# Reading a Nanobody Interface on a Zinc-Binding Protein, Edit by Edit

The target is a zinc-binding protein from Clostridia, and the binder is a nanobody. Residues are numbered sequentially along each chain shown.

Target sequence: MSSEEKVPCEVSSKKVIGLLPCSGACNVGMMTTKCVVRIAQKHDNINFVCSLGIPLGIESIVNNARKSEYYAAINGCKVACATKALKSIDMTPDAEIIVTEDIGIKKNKDYSDENGLDMLVSRVESLIKS

Starting nanobody, the first working design: QVQLQESGGGLVQAGGSLRLSCTYSGQTFPPVYMGWFRQAPGKERETVATIQMVVGTTQYADAVKGRFTISRDNAKDTVYLEMNSLKPEDTAVYYCASSDFILKGGIYDNWGQGTQVTVSS

The two are predicted to dock like this:
């Protein structure tokens, strides 16, 4: 079975939950993308759109993002790019997390450094199970 | 689901001091945000003090700055509110609350039962 058509399932009774990660210019930023990927692979009600398409105002991506009933911004650092991206299209996220502050991971340039990723996944997953 | 239990309330004379405690339990990781809130009879519940449990950032309502201190003891799974120079207008039920996220509207989604603080003149 092909996975190219992995979109929110229309027959699902679950709330569609948008997760917008950071683009990943550092360990904590990459960790947000890794987190969303892990969760989207495990759950069928995740709306995971291109993070760059939102602030660029790409119509199809923005329209897809707006289909989510609940949105969480998963930010790597205090710059809070995912939160700002959603706000740029007049969407206030229902929940925000900032890895450096809320998980307590120091920023570095080792993109493979996954210290804190399991904790981040666990906390973000609690949003989906409710 | 985190469970919160307040203690340390009571009757105290104006100018006195009181320390409130809030213990948290029932989830794998500690709450990320905790705070103290209060509600006097006939008034809306208001923020008193908040703490970010990971990095320790605190915020205070103007009415309590310089008099109240929020702190944490991670070894005891406890957050404190040290209240000094108490005034009759500090009389209220004090609630502990927590959240794992910055939620829309700045809300907290877990609440204790509250503890009464009464400041006599």
């Amino acid at each position: 079975m092909s996975s190219e058509e992995k979109v929110p399932c229309e027959v699902s009774s679950k709330k569609v939950i948008g997760l917008l990660p950071c683009s990943g210019a550092c360990n904590v930023g990459m960790m947000t993308t890794k987190c969303v990927v892990r969760i989207a692979q495990k759950h069928d009600n995740i709306n995971f759109v291109c993070s760059l398409g939102i602030p660029l105002g790409i119509e199809s991506i923005v329209n897809n993002a707006r289909k989510s009933e609940y949105y969480a911004a998963i930010n790597g650092c205090k710059v809070a790019c995912a939160t700002k991206a959603l706000k740029s299209i007049d969407m206030t996220p229902d929940a925000e997390i900032i890895v450096t502050e809320d998980i307590g991971i120091k920023k570095n340039k080792d993109y493979s450094d996954e210290n804190g990723l399991d904790m981040l996944v666990s906390r973000v997953e609690s949003l989906i199970k409710s | 689901q985190v469970q919160l239990q307040e203690s340390g309330g009571g009757l105290v004379q104006a100018g006195g001091s009181l320390r409130l405690s809030c213990t948290y339990s029932g989830q794998t990781f500690p709450p990320v945000y905790m705070g103290w809130f209060r509600q006097a009879p006939g008034k809306e519940r208001e923020t008193v003090a908040t703490i970010q449990m990971v990095v320790g950032t605190t915020q205070y309502a103007d009415a309590v700055k310089g008099r109240f201190t929020i702190s944490r003891d991670n070894a005891k799974d406890t957050v404190y509110l040290e209240m000094n120079s108490l005034k009759p207008e500090d009389t209220a039920v004090y609630y502990c609350a927590s959240s794992d996220f910055i939620l829309k509207g700045g809300i907290y989604d877990n609440w204790g039962q509250g503890t009464q603080v009464t400041v006599s003149s």

Every structure and every effect on binding described here comes from computed predictions, not from laboratory measurement.

## 1. Y33K

What happens when Tyr33, in the binder's CDR1 loop, becomes lysine, trading an aromatic ring and a hydroxyl for a long, positively charged chain?

Predicted affinity decreases sharply, and the working design keeps Tyr33. There, the tyrosine hydrogen-bonds to and packs against the target's Asp102, on a helix. With lysine, the model finds no placement it trusts, so no new contacts can be read. Opposite charges might seem attractive here, but lysine lacks both the ring and the hydroxyl, and that loss may matter more.

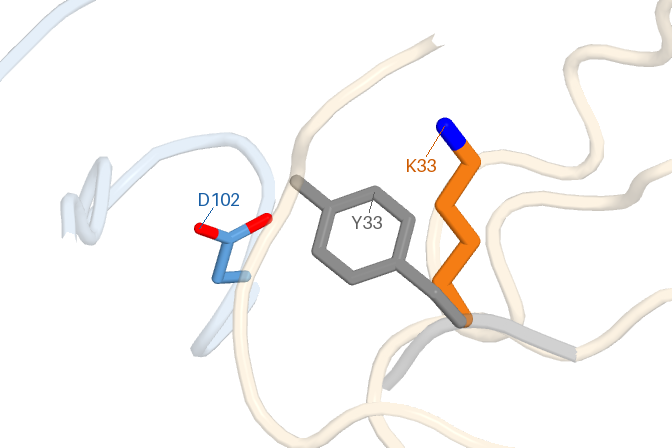
Y33K laid onto the earlier design's pose, with the old side chain in gray, the new one in orange and the target's Asp102 in blue. In every panel, a dashed line is a polar contact in that particular model; the text follows the consensus of the predictions, so the two can differ.

## 2. V55R + I102S

Can two loops change at once, with Val55 in CDR2 becoming a large, charged arginine and Ile102 in CDR3 becoming a small, polar serine?

Predicted affinity decreases sharply, so neither edit is kept. In the working design, Val55 packs on the target's Glu101. Ile102 packs on Glu96, a strand residue, and also pairs with it backbone to backbone. The double variant has no dependable predicted pose. Serine may be too short to replace isoleucine's packing, but the two edits come together and the blame cannot be divided.

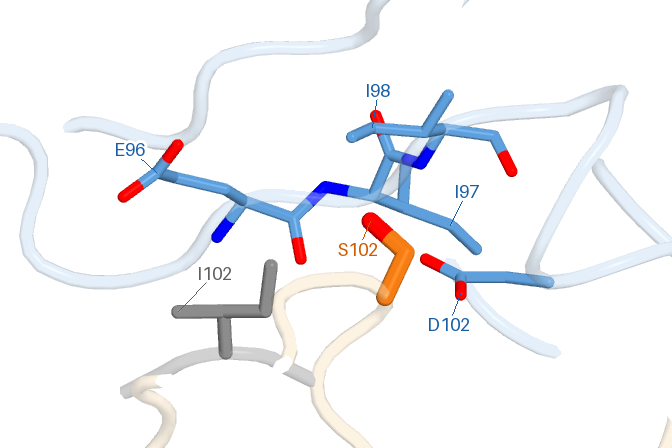
I102S laid onto the earlier design's pose, with the target's Glu96, Ile97, Ile98 and Asp102.

## 3. F101V

Does Phe101, in CDR3, need its aromatic ring, or will the smaller but still hydrophobic valine do?

Predicted affinity decreases sharply, and Phe101 stays. It packs on four target residues: Ala95 and Ile97 on a strand, and Arg123 and Leu127 on a helix. The valine version is not placed with confidence, so its contacts are unknown. A plausible reason is size: valine has too little surface to cover what phenylalanine covers.

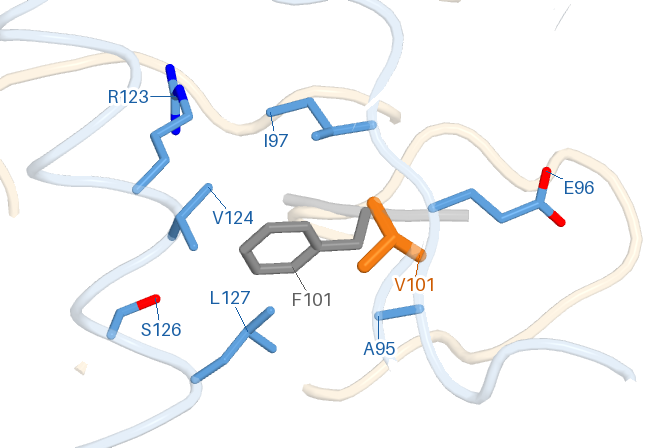
F101V laid onto the earlier design's pose, with target residues including Ala95, Ile97, Arg123 and Leu127.

## 4. V54K

Two acidic residues, Glu101 and Asp102, lie on the target near CDR2; would lysine in place of Val54 suit them?

Predicted affinity decreases sharply, and the working design is unchanged. Val54 packs on both acidic residues, while the lysine variant yields no trustworthy pose. Charge alone would have favored lysine, so the contacts do not explain the result. Perhaps this spot prefers a compact, nonpolar side chain to a long, charged one.

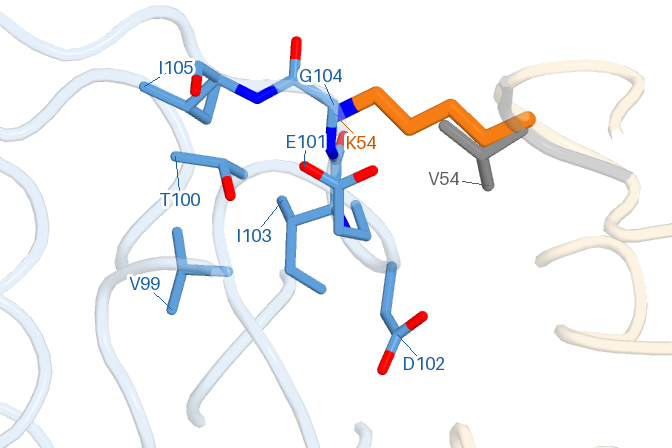
V54K laid onto the earlier design's pose, with target residues including Glu101, Asp102 and Ile103.

## 5. I102V + K104F

What if CDR3 takes a slightly shorter side chain at Ile102 and swaps the positive charge of Lys104 for an aromatic ring?

Predicted affinity decreases sharply, and both original residues remain. Ile102 packs on the target's Glu96 and shares a backbone pairing with it. Lys104 packs on Thr92 and Asp94 and pairs with Asp94 through the backbone. None of this can be traced in the variant, whose pose is uncertain. Losing a positive charge beside acidic Asp94 may hurt, though the shared result does not single out either edit.

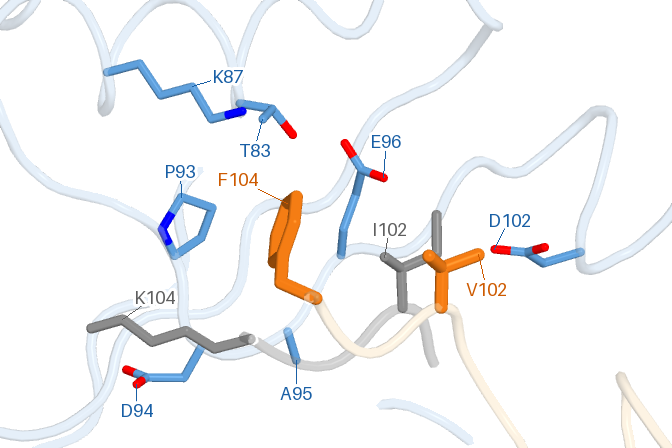
I102V + K104F, with target residues including Pro93, Asp94, Ala95 and Glu96.

## 6. Q52R + F101G

How does the binder fare when Gln52 in CDR2 gains a positive charge as arginine while Phe101 in CDR3 loses its whole side chain as glycine?

Predicted affinity decreases sharply, and the pair is dropped. Gln52 hydrogen-bonds through its side chain to the backbone of the target's Glu101 and also to Asp102. Phe101 covers Ala95, Ile97, Arg123 and Leu127. The model cannot settle the variant's position. Glycine has no side chain with which to cover that surface, a likely contributor, but the effect of Q52R stays hidden.

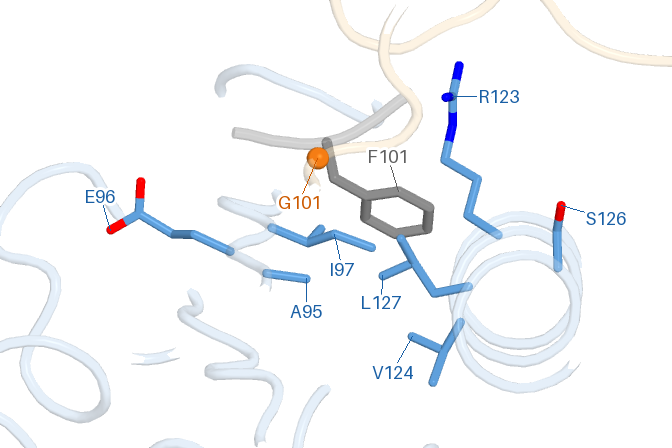
F101G, with target residues including Ala95, Ile97, Arg123 and Leu127.

## 7. V54H

Could histidine, a polar aromatic ring, replace Val54 in CDR2?

Predicted affinity decreases sharply, leaving Val54 in place. The valine's packing on the target's Glu101 and Asp102 has no readable counterpart, because the variant is not confidently posed. Histidine and lysine differ in shape and charge, yet both are larger and more polar than valine, which may be what this position resists.

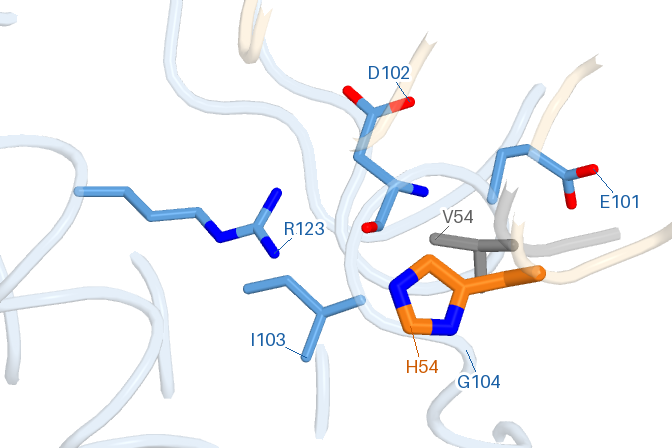
V54H, with target residues including Glu101, Asp102 and Ile103.

## 8. F29V + I102V

Can valine serve at two places at once, replacing Phe29 in CDR1 and Ile102 in CDR3?

Predicted affinity decreases sharply, and the working design carries on without either edit. Phe29 packs on the target's Met119 and Arg123, both on a helix, while Ile102 packs on and pairs with Glu96. No reliable pose shows what survives. Both edits shorten a hydrophobic side chain, so lost packing is a reasonable guess, though its source could be either position.

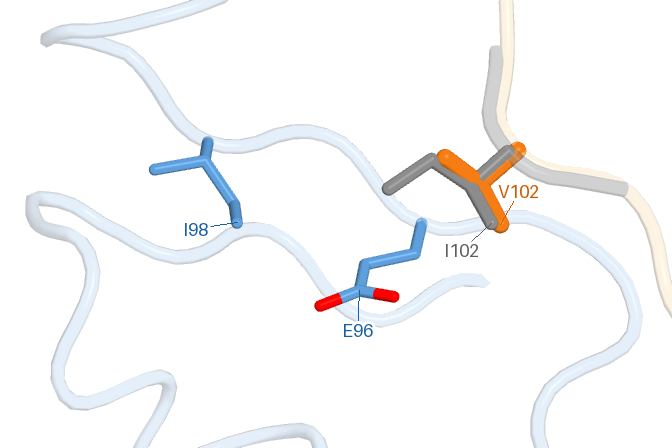
I102V, with the target's Glu96 and Ile98.

## 9. I102Y

If size is varied the other way, does a large aromatic tyrosine work in place of Ile102?

Predicted affinity decreases sharply, and isoleucine is retained. It packs on the target's Glu96 and joins it through a backbone hydrogen bond; the tyrosine variant lacks a pose firm enough to compare. The contacts therefore give no direct explanation. A bulky, rigid ring may simply be hard to accommodate here.

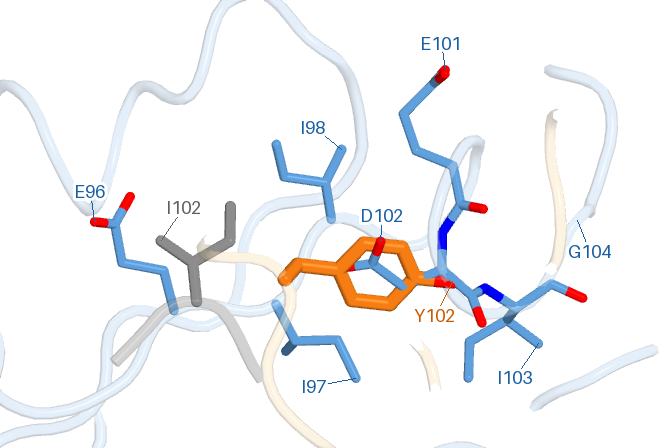
I102Y laid onto the earlier design's pose, with target residues including Glu96, Ile98 and Asp102.

## 10. F101G + I102T

What becomes of CDR3 when Phe101 is cut back to glycine and its neighbor Ile102 becomes threonine, smaller and more polar?

Predicted affinity decreases sharply, so the loop keeps both residues. Phe101 brings packing on the target's Ala95, Ile97, Arg123 and Leu127; Ile102 brings packing and a backbone bond at Glu96. The variant's placement is too uncertain to show what remains. Both edits remove hydrophobic surface, a probable cost that cannot be split between them.

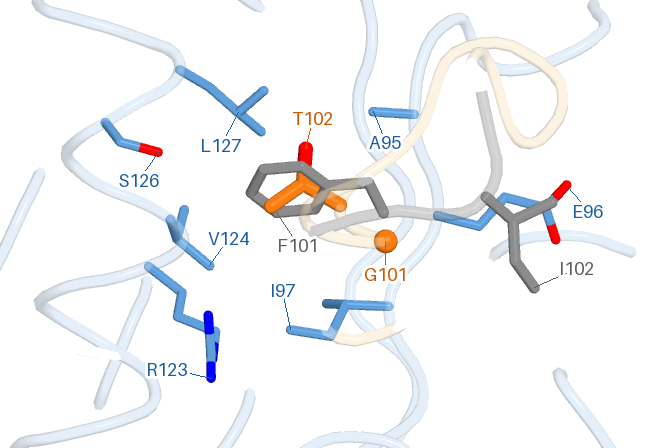
F101G + I102T laid onto the earlier design's pose, with target residues including Ala95, Ile97, Arg123 and Leu127.

## 11. Y33F

How much rests on the hydroxyl of Tyr33, given that phenylalanine keeps the ring and drops only that group?

Predicted affinity decreases sharply, and tyrosine stays in CDR1. Tyr33 both packs on the target's Asp102 and hydrogen-bonds to it. Phenylalanine cannot make that side-chain hydrogen bond, which may account for the drop. The model offers no secure pose for checking whether the ring would still pack.

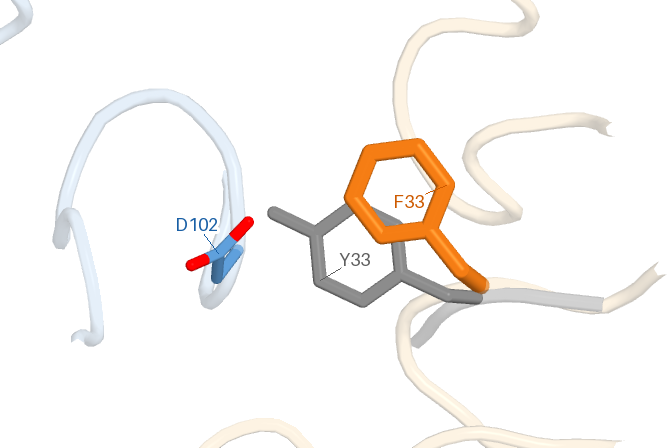
Y33F laid onto the earlier design's pose, with the target's Asp102.

## 12. V55H

Is Val55, in CDR2, open to a polar ring such as histidine?

Predicted affinity decreases, plainly but less drastically than with the edits above, and Val55 is kept. It packs on the target's Glu101. The histidine variant has no well-defined pose, so the replacement contact is unknown. The larger, more polar side chain may fit less well than valine in this small contact.

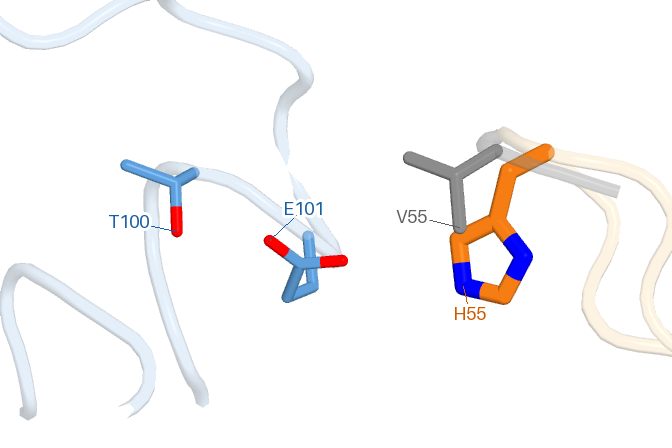
V55H, with the target's Thr100 and Glu101.

## 13. Q52H + I102R

What does the pairing of histidine at Gln52 in CDR2 with a long, positively charged arginine at Ile102 in CDR3 do?

Predicted affinity increases by a large margin, and the working design now carries both His52 and Arg102. His52 keeps the hydrogen bond to the target's Asp102 but not the one to the backbone of Glu101. Arg102 still packs on Glu96 and keeps the backbone pairing. Elsewhere, Tyr33 no longer packs on Asp102. Arginine's positive charge plausibly suits acidic Glu96, but the edits are not tested separately, so the gain belongs to the pair.

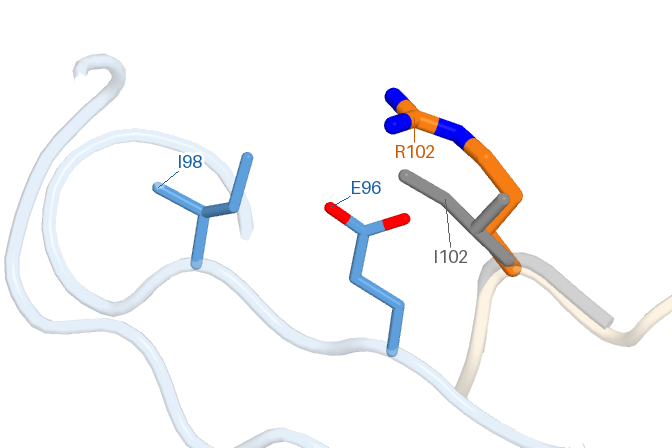
I102R, with the target's Glu96 and Ile98.

## 14. F29N + F101V

On this updated design, can asparagine's hydrogen-bonding ability at Phe29 accompany a smaller valine at Phe101?

Predicted affinity decreases sharply, and both phenylalanines stay. Asn29 does form hydrogen bonds, to the target's Ser122 (backbone and side chain) and to Ser126, and it packs on Ser122 and Arg123, but it gives up Met119. Val101 retains only Ile97, where Phe101 also covers Ala95, Arg123, Val124 and Leu127. The new polar contacts evidently do not offset the total loss, and the reduced packing at 101 is a likely part of it.

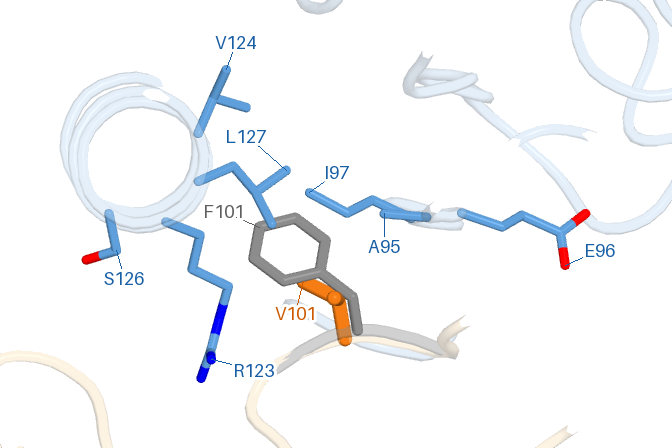
F101V, with target residues including Ala95, Ile97, Arg123, Val124 and Leu127.

## 15. P31E + F101I

Might a negative charge at Pro31, in CDR1 near the target's Arg123, combine well with isoleucine at Phe101?

Predicted affinity decreases sharply, and neither edit enters the working design. Pro31 makes only marginal contact with Arg123, whereas Phe101 packs on Ala95, Ile97, Arg123, Val124 and Leu127. The variant's pose is unresolved, so any attraction between Glu31 and Arg123 goes unseen. Isoleucine lacks phenylalanine's flat ring, which may weaken the broad packing, but P31E could also contribute.

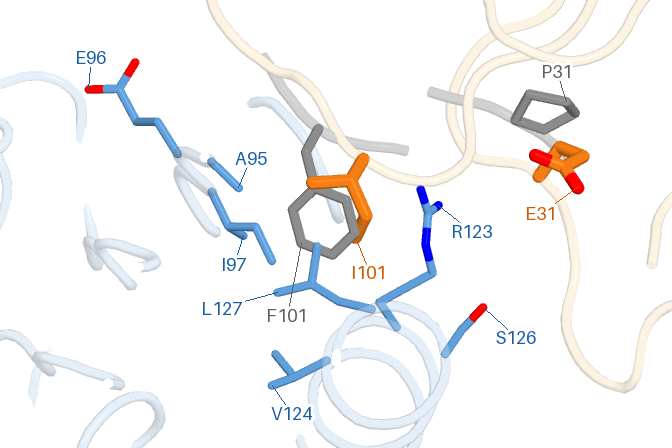
P31E + F101I, with target residues including Ala95, Ile97, Arg123 and Leu127.

## 16. D100L

Should Asp100, in CDR3, keep its negative charge near the target's Arg123, or can it become hydrophobic leucine?

Predicted affinity increases, a plain gain, and Leu100 joins His52 and Arg102 in the working design. Asp100 formed a salt bridge with Arg123 in the starting design, but by this point it only grazes Arg123 and Ile97, so little is given up. Leu100 forms a hydrogen bond to Arg123 through its backbone. Val54 also gains packing on Ile103, and Arg102 on Ile98. These small shifts may contribute, though they do not fully explain the gain.

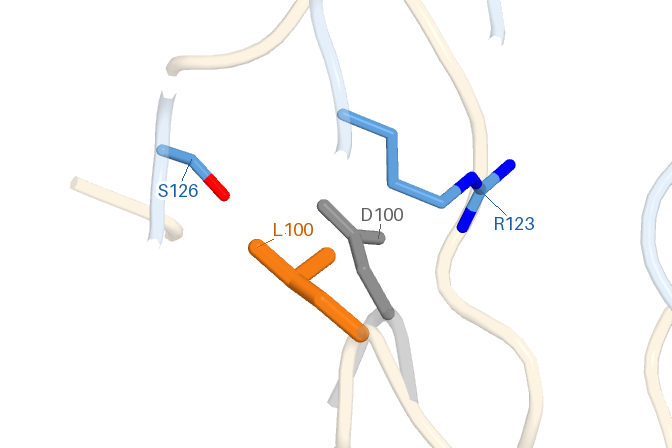
D100L, with the target's Arg123 and Ser126.

## 17. F101Y + R102K

Do close relatives suffice in CDR3, with tyrosine for Phe101 and lysine for Arg102?

Predicted affinity decreases sharply, and Phe101 and Arg102 remain. Tyr101 gains side-chain hydrogen bonds to the backbone of the target's Arg123 and Leu127, but loses packing on Ala95, Glu96 and Val124. Lys102 keeps its contacts with Glu96 yet loses the salt bridge to Asp102 and the packing on Asp102 and Ile98. Elsewhere, Tyr33 regains a hydrogen bond to Asp102 and Val55 packs on Glu101, while Pro30 loses its backbone bond to Arg123 and Val54 its packing on Asp102 and Ile103. The lost packing and salt bridge plausibly outweigh the gains, with no way to rank the two edits.

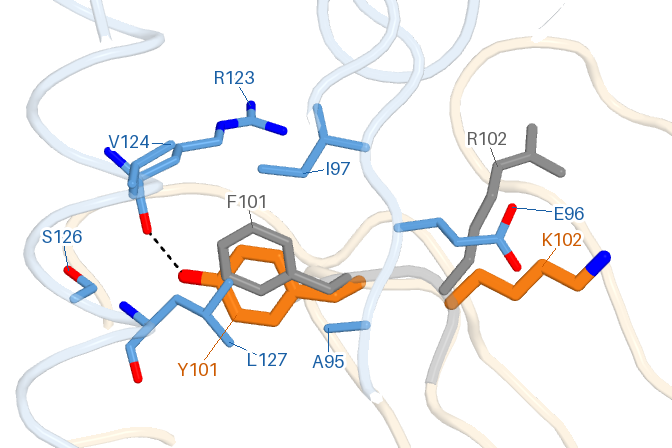
F101Y + R102K, with target residues including Ala95, Glu96, Ile97, Arg123 and Leu127.

## 18. K104H

Can histidine, shorter and usually less positively charged, stand in for Lys104 in CDR3?

Predicted affinity decreases sharply, and lysine is kept. Lys104 packs on the target's Thr92 and Asp94, forms a salt bridge with Asp94 and pairs with it through the backbone. His104 instead hydrogen-bonds to and packs on Glu96, losing every listed contact with Asp94. Giving up the firm positive charge beside that acidic residue is a likely reason.

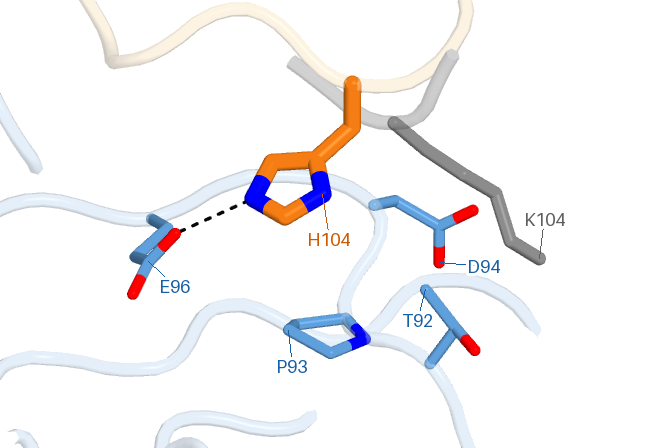
K104H, with the target's Thr92, Pro93, Asp94 and Glu96.

## The final design and what this target wants

The best design overall is the one carrying Q52H + I102R + D100L. Its predicted affinity is far above the starting design's, and its predicted interface is moderately confident.

Final nanobody: QVQLQESGGGLVQAGGSLRLSCTYSGQTFPPVYMGWFRQAPGKERETVATIHMVVGTTQYADAVKGRFTISRDNAKDTVYLEMNSLKPEDTAVYYCASSLFRLKGGIYDNWGQGTQVTVSS

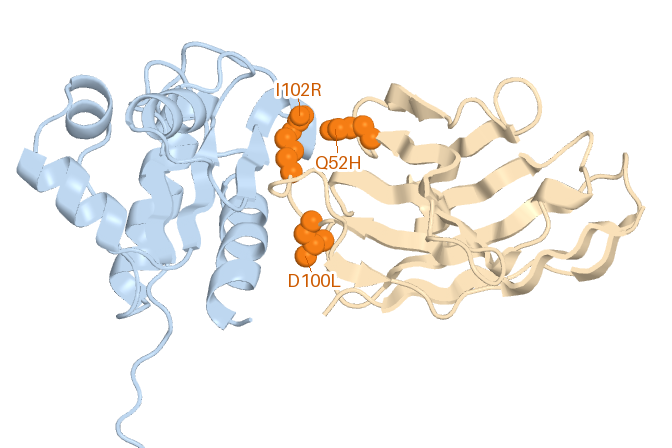
The whole final complex, with the target in pale blue, the binder in pale orange and the side chains that differ from the start as orange spheres.

The predictions favor a CDR3 that lies along the target's strand at Ala95 to Ile98 and reaches the helix around Arg123. Position 101 calls for phenylalanine: valine alone fails, and glycine, isoleucine and tyrosine fail in combinations. Position 102 favors arginine, which can meet both Glu96 and Asp102, although its benefit is seen only alongside Q52H. Position 104 favors lysine beside Asp94, and position 100 accepts leucine over aspartate.

In CDR2, compact, nonpolar valine is favored at 54 and 55; histidine lowers predicted affinity at both. His52 keeps a hydrogen bond to Asp102, but its own contribution is unresolved. In CDR1, Phe29 packs on the helix at Met119, Ser122 and Arg123, and its replacements fail only in company with other edits. Tyr33 is favored in the starting design, but its role is less certain later, as it has no listed contact in the final interface.

What the predictions advise against is trimming the phenylalanine at 101, placing large polar groups at 54 or 55, and giving up the positive charge at 104. They also caution that new hydrogen bonds, or charges that merely look complementary, need not make up for lost packing.